Biochemist: The surface this nanobody covers is a mostly helical face of the flagellar biosynthesis protein FliS from Lysinibacillus, with hydrophobic side chains lying among charged ones.

The target sequence is: MPTNVETQHTGNQNHVATASPGELTLMLYEGCLKFLHQARVAIQDENRQGKDANIQKAQAIIHELMTTLNMDYDMSKNMFALYEYMNHRLLEVHMQDDLVILEEVEGLIREFHDTWKKVI

The starting nanobody is: QVQLVESGGGLVQAGGSLRLSCAASGNISSIKDMGWYRQTPGSQRELVATILLLRSAAAGNTNYVDSVKGRFTISGDNAKNTVYLQMSSLKPEDTAVYYCNLDDMRGMPQGGPAYWGQGTQVTVSS

In silico complex, binder last:
């Protein structure tokens, strides 16, 4: 059911404001964590459609993160492999409703989020 | 501030089609989840369809309520901050006020700001 959770918005400018590359990455981590949380709630509520939609959106965000990597750097190769791992694990949540796997991916994304937030 | 302006509603006969548009303006992220909800008097708003708009041209990450699958198609133009709902094979039970929604994914994980349009009436006569 829609509309039970509305929060105050904080926008402040004209038409489209573009975030810096660092801010966009942080927003991607935040969005991913939001969708993973909603997938957890959906699993707990036995809401298969909600689970599938939220996991798919989280995976789309992880794919977007992968496209932002400059693969000329070794660190980016390691991050790419971790993102691939996360998407594979999320496919297993699709199949098995495994909250432990969901928590694993959630923890990895939160670690990246917290690290990224400190350096930007 | 974000403003959402819906258009495209109206009166249509059962079996007909309408196309809703929602244009967002203001301080809008280039990544956001947009969609359509609908409401009849005396009921809570019901999700109709959402689409996750990302910077890359990924295939749509859409979600539909079961009652509209196969009849409604949501699409978006991220560069224009605009979402569209193509409604086909309309039924009298689709009659409602349709509201555009935008969640630009700032704020975690308890949800960030969500923005709503003023709504557009869709009336499907039998």
């Amino acid at each position: 059911m829609p509309t039970n959770v509305e929060t105050q918005h904080t926008g402040n400018q004209n038409h489209v404001a573009t975030a810096s590359p660092g801010e966009l990455t942080l927003m991607l981590y935040e969005g991913c964590l939001k969708f993973l949380h909603q997938a957890r709630v959906a699993i707990q509520d036995e809401n298969r459609q909600g689970k599938d939609a939220n996991i798919q959106k989280a995976q789309a965000i992880i794919h977007e993160l992968m496209t932002t990597l400059n693969m000329d750097y070794d660190m980016s190769k390691n991050m790419f492999a971790l993102y691939e791992y996360m998407n594979h694990r999320l496919l297993e949540v699709h199949m098995q409703d495994d909250l432990v796997i969901l928590e694993e991916v959630e923890g990895l994304i939160r670690e990246f989020h917290d690290t990224w937030k400190k350096v930007i | 501030q974000v403003q959402l302006v819906e258009s495209g509603g109206g009166l249509v006969q059962a079996g007909g089609s309408l196309r809703l548009s929602c244009a967002a303006s203001g301080n809008i992220s280039s990544i956001k989840d947009m969609g359509w909800y609908r409401q009849t008097p005396g009921s809570q708003r019901e999700l109709v369809a959402t689409i996750l708009l990302l910077r890359s041209a990924a295939a749509g990450n859409t979600n539909y309520v079961d009652s509209v699958k196969g009849r409604f198609t949501i699409s978006g133009d991220n560069a224009k901050n605009t979402v569209y709902l193509q409604m086909s094979s309309l039924k009298p039970e689709d009659t409602a006020v349709y509201y555009c929604n935008l969640d630009d994914m700032r704020g975690m994980p308890q949800g960030g700001p969500a923005y709503w349009g003023q709504g557009t009436q869709v009336t499907v006569s039998s």

How should I read what follows?

Structural biologist: All structures and outcomes here are computed, and none has been tested by experiment. Residues are numbered sequentially along each chain, not by an antibody scheme.

Biochemist: What does isoleucine in place of the binder's Pro109 do?

Structural biologist: This CDR3 proline only grazes the target's Lys34 and His37. The mutant comes out behind the starting design in the prediction, and it has no reliable pose. A hydrophobic branch may be a poor match for these polar surroundings.

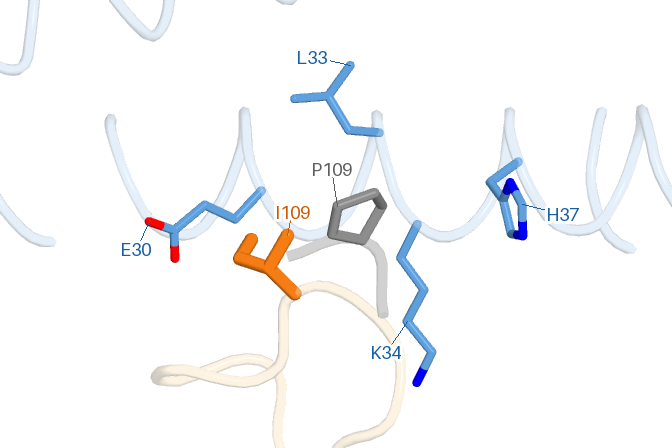
Isoleucine in place of Pro109 near the target's Lys34 and His37, with the old side chain gray, the new one orange and target residues blue. Dashes in these pictures mark polar contacts in a single prediction; the text goes by what most predictions agree on, which may be fewer bonds.

Biochemist: And glutamate in place of Leu52, in CDR2?

Structural biologist: The leucine rests against the target's Phe35, Lys57 and Ile61. This mutant is expected to be a weaker binder than the starting design, and its placement is uncertain. Even with a lysine nearby, burying a carboxylate against two hydrophobic residues is probably costly.

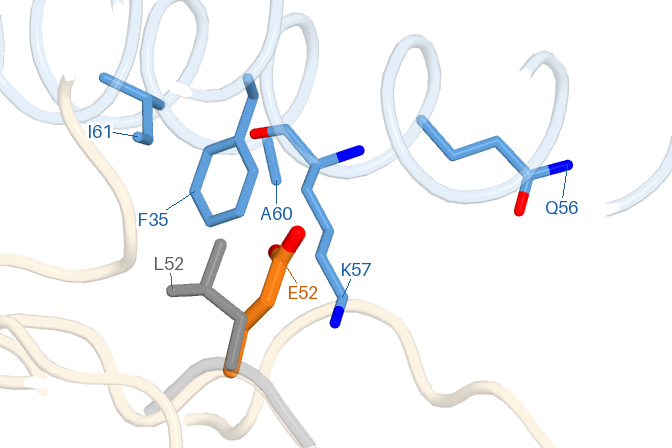
Glutamate in place of Leu52, laid onto the earlier pose beside the target's Phe35, Lys57 and Ile61.

Biochemist: What about asparagine in place of Gly112, in CDR3?

Structural biologist: The glycine has no steady contact with the target. The mutant outperforms the starting design in silico and becomes the current lead. Asparagine makes no steady contact either, and the binder's Ser29 loses touch with the target's Met27, so the contacts don't explain the gain.

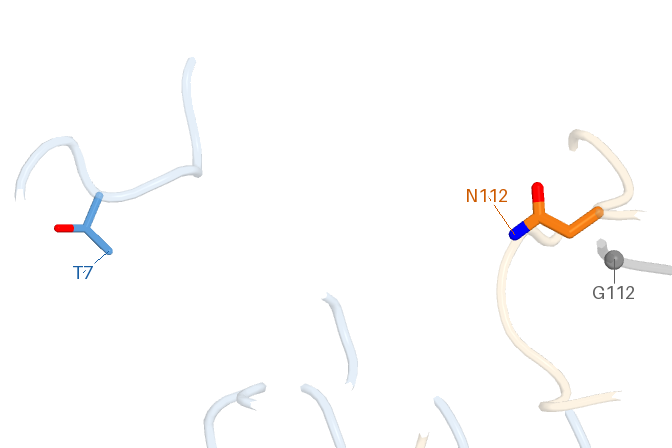
Asparagine in place of Gly112, shown with the target's Thr7.

Biochemist: Suppose the current lead takes aspartate in place of Ser56.

Structural biologist: That CDR2 serine has a backbone hydrogen bond to the target's Glu64. The replacement comes out behind in the prediction. Aspartate keeps no steady contact and the pose shifts: the binder's Asn61 displaces its Leu54 at the target's Ala60, while its Pro109 meets the target's His37. Repulsion between the new carboxylate and Glu64 is a likely cause.

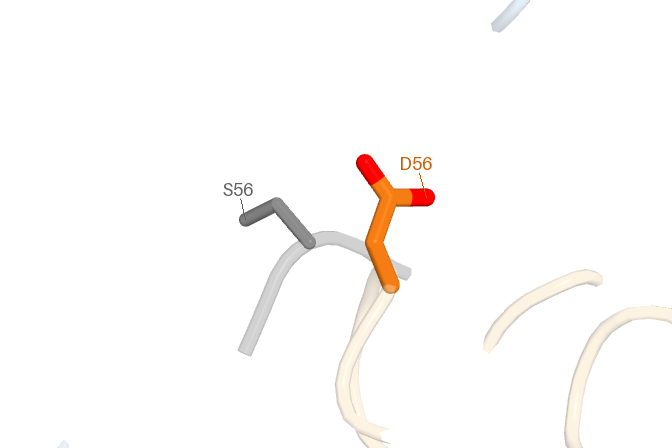
Aspartate in place of Ser56, with the old binder laid onto the new pose and no target residue close enough to draw.

Biochemist: How does tyrosine in place of the binder's Ala57 fare?

Structural biologist: The alanine, also in CDR2, makes no lasting contact with the target. The mutant underperforms the current lead in silico by a wide margin, and no dependable pose emerges. Perhaps a large ring disturbs the stretch of loop that holds the target's Glu64.

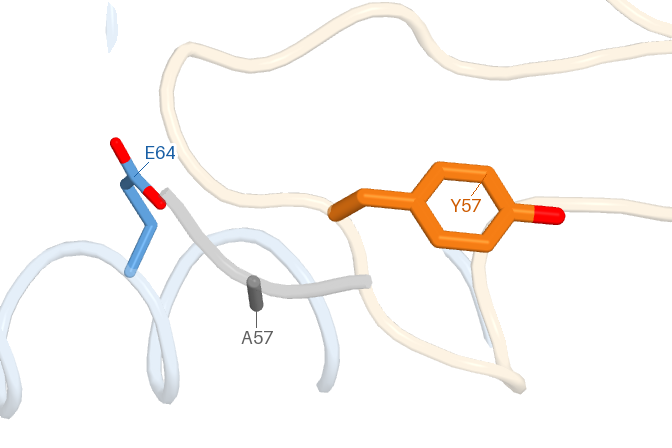
Tyrosine in place of Ala57, near the target's Glu64.

Biochemist: And leucine in place of Ala57?

Structural biologist: Starting from the same alanine, with no contact to lose, this is expected to be a much weaker binder. Its pose is also unresolved. Since both an aromatic and an aliphatic side chain do badly, I suspect bulk is the problem, though the contacts can't confirm that.

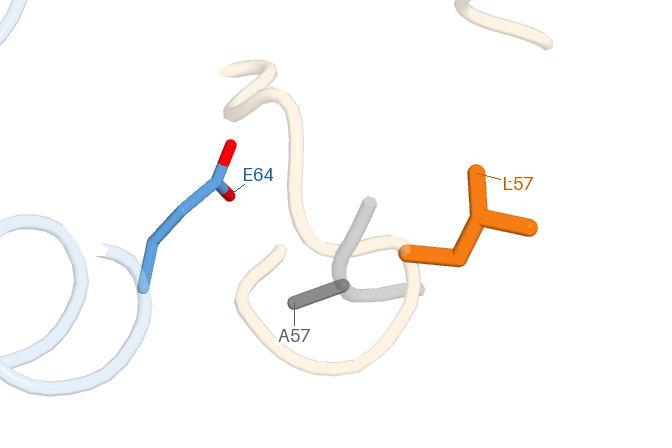
Leucine in place of Ala57, laid onto the earlier pose near the target's Glu64.

Biochemist: What happens with aspartate in place of Leu52?

Structural biologist: This removes the leucine lying against the target's Phe35, Lys57 and Ile61. The mutant falls far behind the current lead in the prediction, without a trustworthy pose. Like glutamate, aspartate presumably trades hydrophobic packing for a poorly hydrated charge, and it is shorter too.

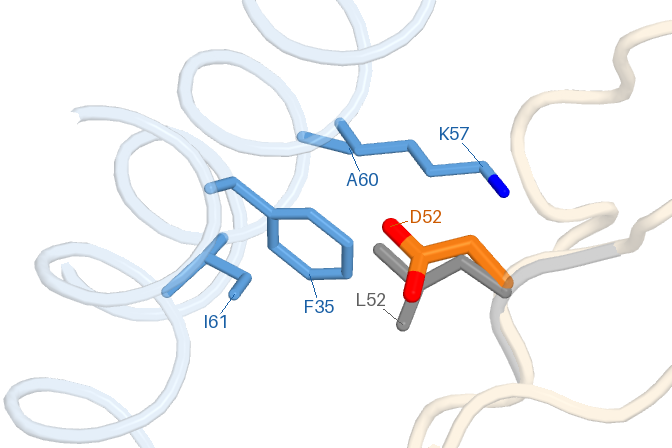
Aspartate in place of Leu52, laid onto the earlier pose beside the target's Phe35, Lys57 and Ile61.

Biochemist: Staying in CDR2, what of serine in place of Arg55?

Structural biologist: The arginine leans on the target's Leu24, and its backbone hydrogen-bonds to the target's Glu64. The mutant underperforms the current lead in silico. Serine still forms a hydrogen bond with Glu64, but the Leu24 contact is gone. Arginine's reach and its positive charge beside an acid probably both matter.

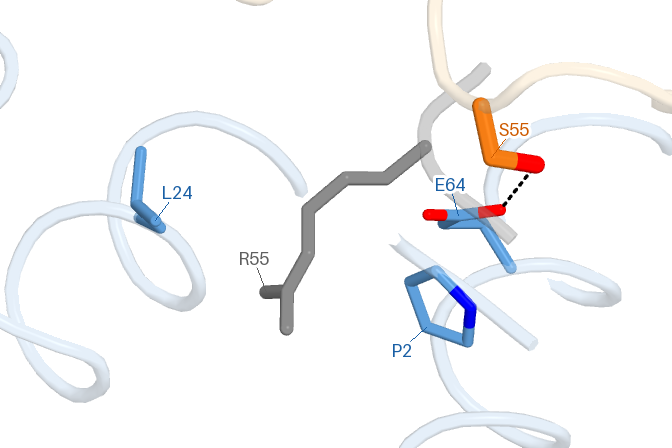
Serine in place of Arg55, with the target's Pro2, Leu24 and Glu64.

Biochemist: And glutamate in place of its neighbor, Leu54?

Structural biologist: That leucine lies across the target's Ala60 and Glu64. A much weaker binder is expected, and the complex has no well-defined pose. The likely trouble is twofold: hydrophobic contact is lost, and a negative charge arrives next to Glu64.

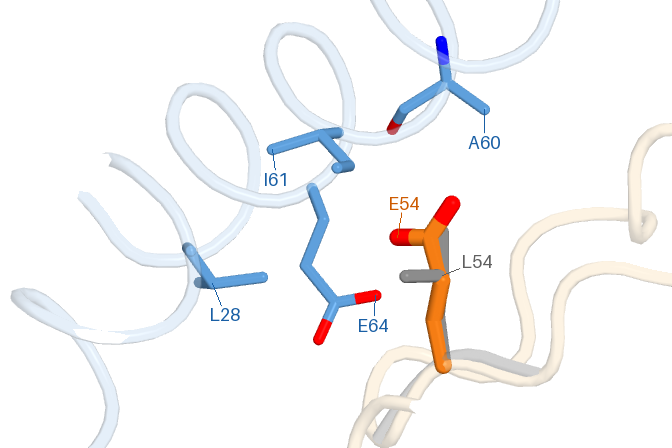
Glutamate in place of Leu54, laid onto the earlier pose near the target's Ala60, Ile61 and Glu64.

Biochemist: Back in CDR3, what does aspartate in place of Pro109 do?

Structural biologist: In the current lead, this proline has no steady target contact. The mutant comes out ahead in the prediction, so Asp109 is carried forward with Asn112. The aspartate just reaches the target's Lys117, and the binder's Arg55 gains a salt bridge with the target's Glu64. Attraction to the lysine may help, which would fit isoleucine bringing no benefit here.

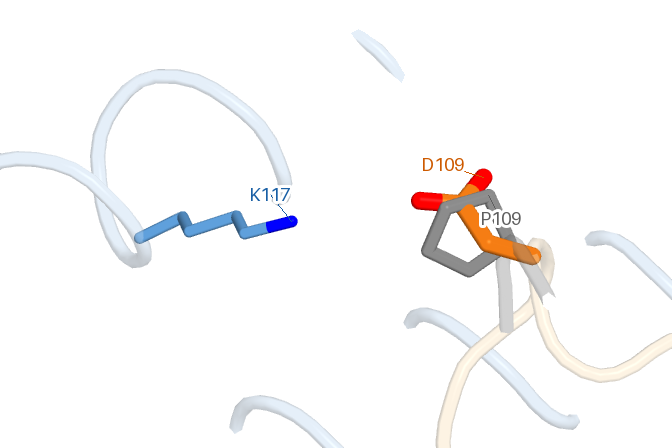
Aspartate in place of Pro109, with the target's Lys117.

Biochemist: How about leucine in place of Gly107, in the same loop?

Structural biologist: The glycine's backbone hydrogen-bonds to the target's Glu30. The mutant comes out about level in the prediction, so the current lead stays. Leucine finds no steady partner, and the salt bridge from the binder's Arg55 to the target's Glu64 also disappears. The contacts don't explain why those losses cost so little.

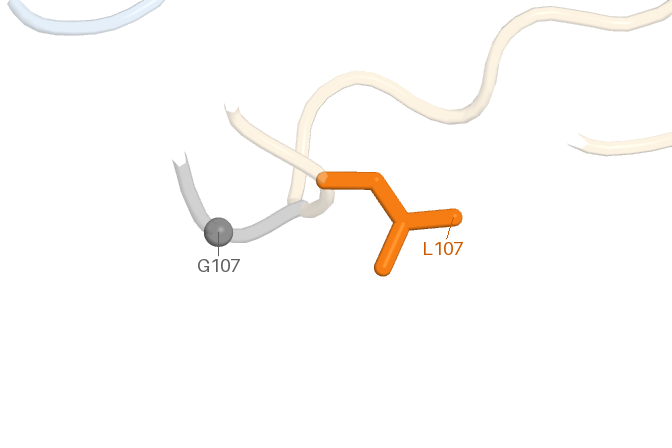
Leucine in place of Gly107, with the old binder laid onto the new pose and no target residue close enough to draw.

Biochemist: In CDR1, what about leucine in place of Ile28?

Structural biologist: The isoleucine only brushes the target's Ala17. The mutant performs much like the current lead in silico and isn't kept. Leucine makes no lasting contact, and exchanging similar side chains at the rim probably changes little.

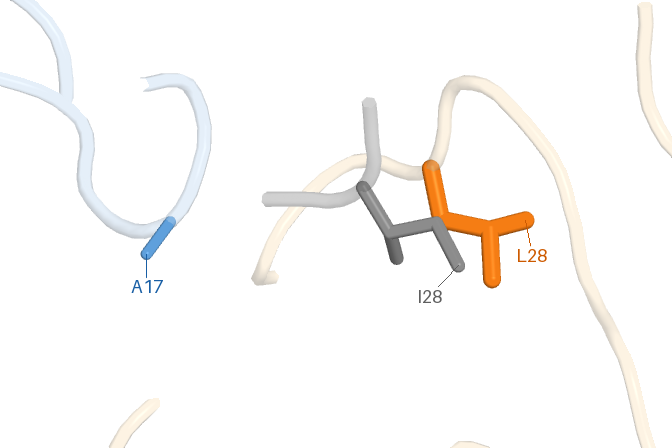
Leucine in place of Ile28, near the target's Ala17.

Biochemist: What does phenylalanine in place of the binder's Met105 do?

Structural biologist: This CDR3 methionine sits against the target's Gly31 and Phe35. The mutant is expected to be a much stronger binder, and it takes over as the current lead. Phenylalanine keeps both contacts and adds the target's Glu30. Having no side chain, Gly31 leaves a flat space on the helix, which a rigid ring plausibly covers better than a flexible methionine.

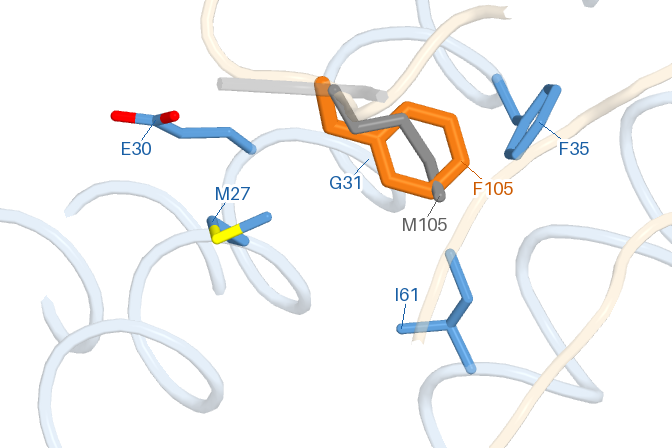
Phenylalanine in place of Met105, among the target's Glu30, Gly31 and Phe35.

Biochemist: And phenylalanine in place of the binder's Leu52?

Structural biologist: The leucine is still nestled against the target's Phe35, Lys57 and Ile61. In silico, this mutant underperforms the current lead badly, with no convincing pose. Hydrophobicity alone seems insufficient. Taken with the two acids, this suggests a snug site that needs leucine's size and shape as well.

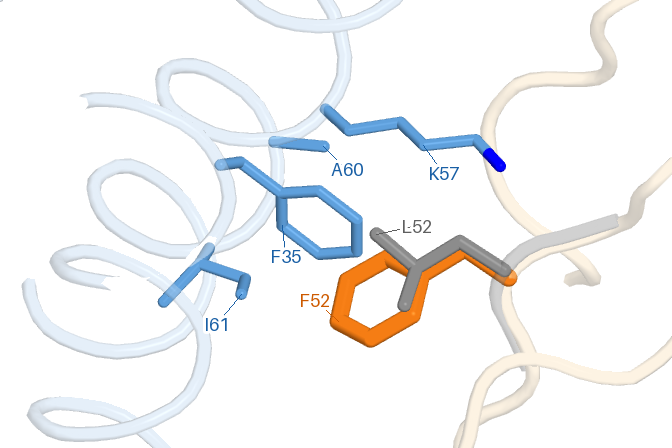
Phenylalanine in place of Leu52, laid onto the earlier pose beside the target's Phe35, Lys57 and Ile61.

Biochemist: What about methionine in place of Asp33, in CDR1?

Structural biologist: The aspartate touches the target's Phe35 and forms a salt bridge with its Lys57. The mutant comes out far behind the current lead in the prediction. Methionine touches both residues but cannot pair with the charge, and the pose shifts. The binder's Tyr37 and Leu47 now meet the target's Lys57 and Ala53, respectively. Meanwhile the binder's Thr50 loses its hydrogen bond to Lys57, its Ile31 leaves the target's Leu28, and its Leu52 leaves Phe35. The salt bridge probably holds the interface in register.

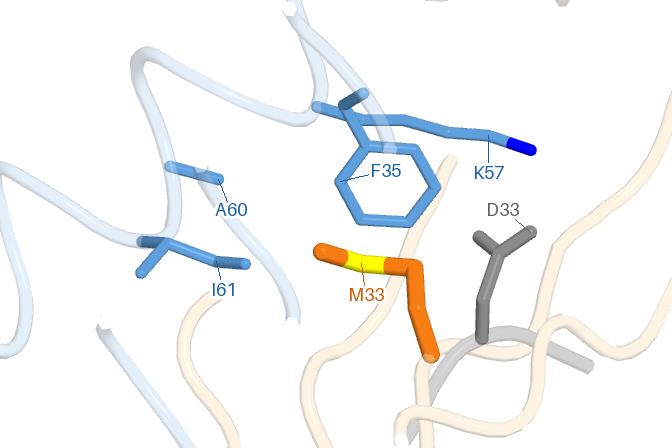
Methionine in place of Asp33, with the target's Phe35 and Lys57.

Biochemist: And tyrosine in place of the binder's Asn112?

Structural biologist: The asparagine has no steady contact with the target. The mutant is expected to bind about as well as the current lead, which stays unchanged. Tyrosine finds no lasting partner either, so this position seems to have room for different side chains.

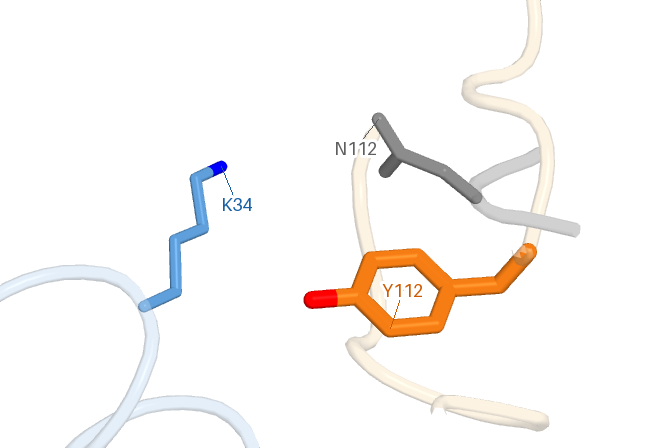
Tyrosine in place of Asn112, near the target's Lys34.

Biochemist: Which design is best overall?

Structural biologist: The one with Phe105, Asp109 and Asn112, all in CDR3. It comes out far ahead of the starting design in the prediction, and its interface is modelled with confidence. There, Asp109 forms a salt bridge with the target's Lys117, although it also lies close to the like-charged Glu30.

Its sequence is: QVQLVESGGGLVQAGGSLRLSCAASGNISSIKDMGWYRQTPGSQRELVATILLLRSAAAGNTNYVDSVKGRFTISGDNAKNTVYLQMSSLKPEDTAVYYCNLDDFRGMDQGNPAYWGQGTQVTVSS

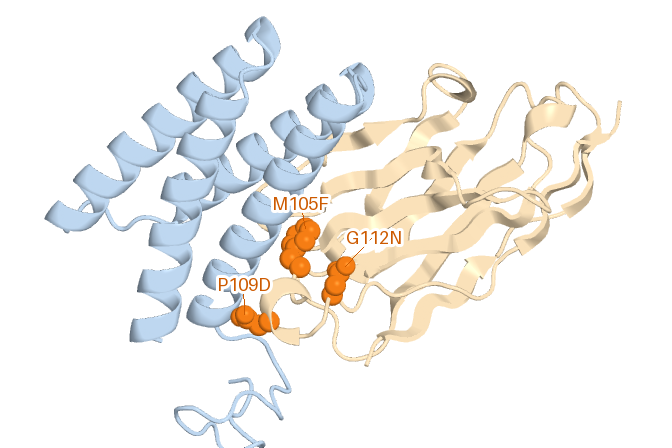
The whole final complex, with the target pale blue, the binder pale orange and the side chains that differ from the start as orange spheres.

Biochemist: So what does this target want from a binder?

Structural biologist: The predictions favor a closely fitted hydrophobic center. That means an aromatic ring at binder position 105, over the target's Gly31 and Phe35, and leucines at 52 and 54, covering the target's Phe35, Ala60 and Ile61 between them. The binder's Ile31 also covers the target's Met27 and Leu28, though no mutant tests it.

Around that center, they favor complementary polar groups. The binder's Asp33 and Thr50 hold the target's Lys57, its Arg55 and Ser56 hold Glu64, and its Asp109 meets Lys117. Its Asp103 pairs with the target's Lys34, also untested.

In the binder, they disfavor acids at 52, 54 and 56, phenylalanine at 52, bulk at 57, isoleucine at 109, shortening Arg55 to serine, and giving up the charge of Asp33.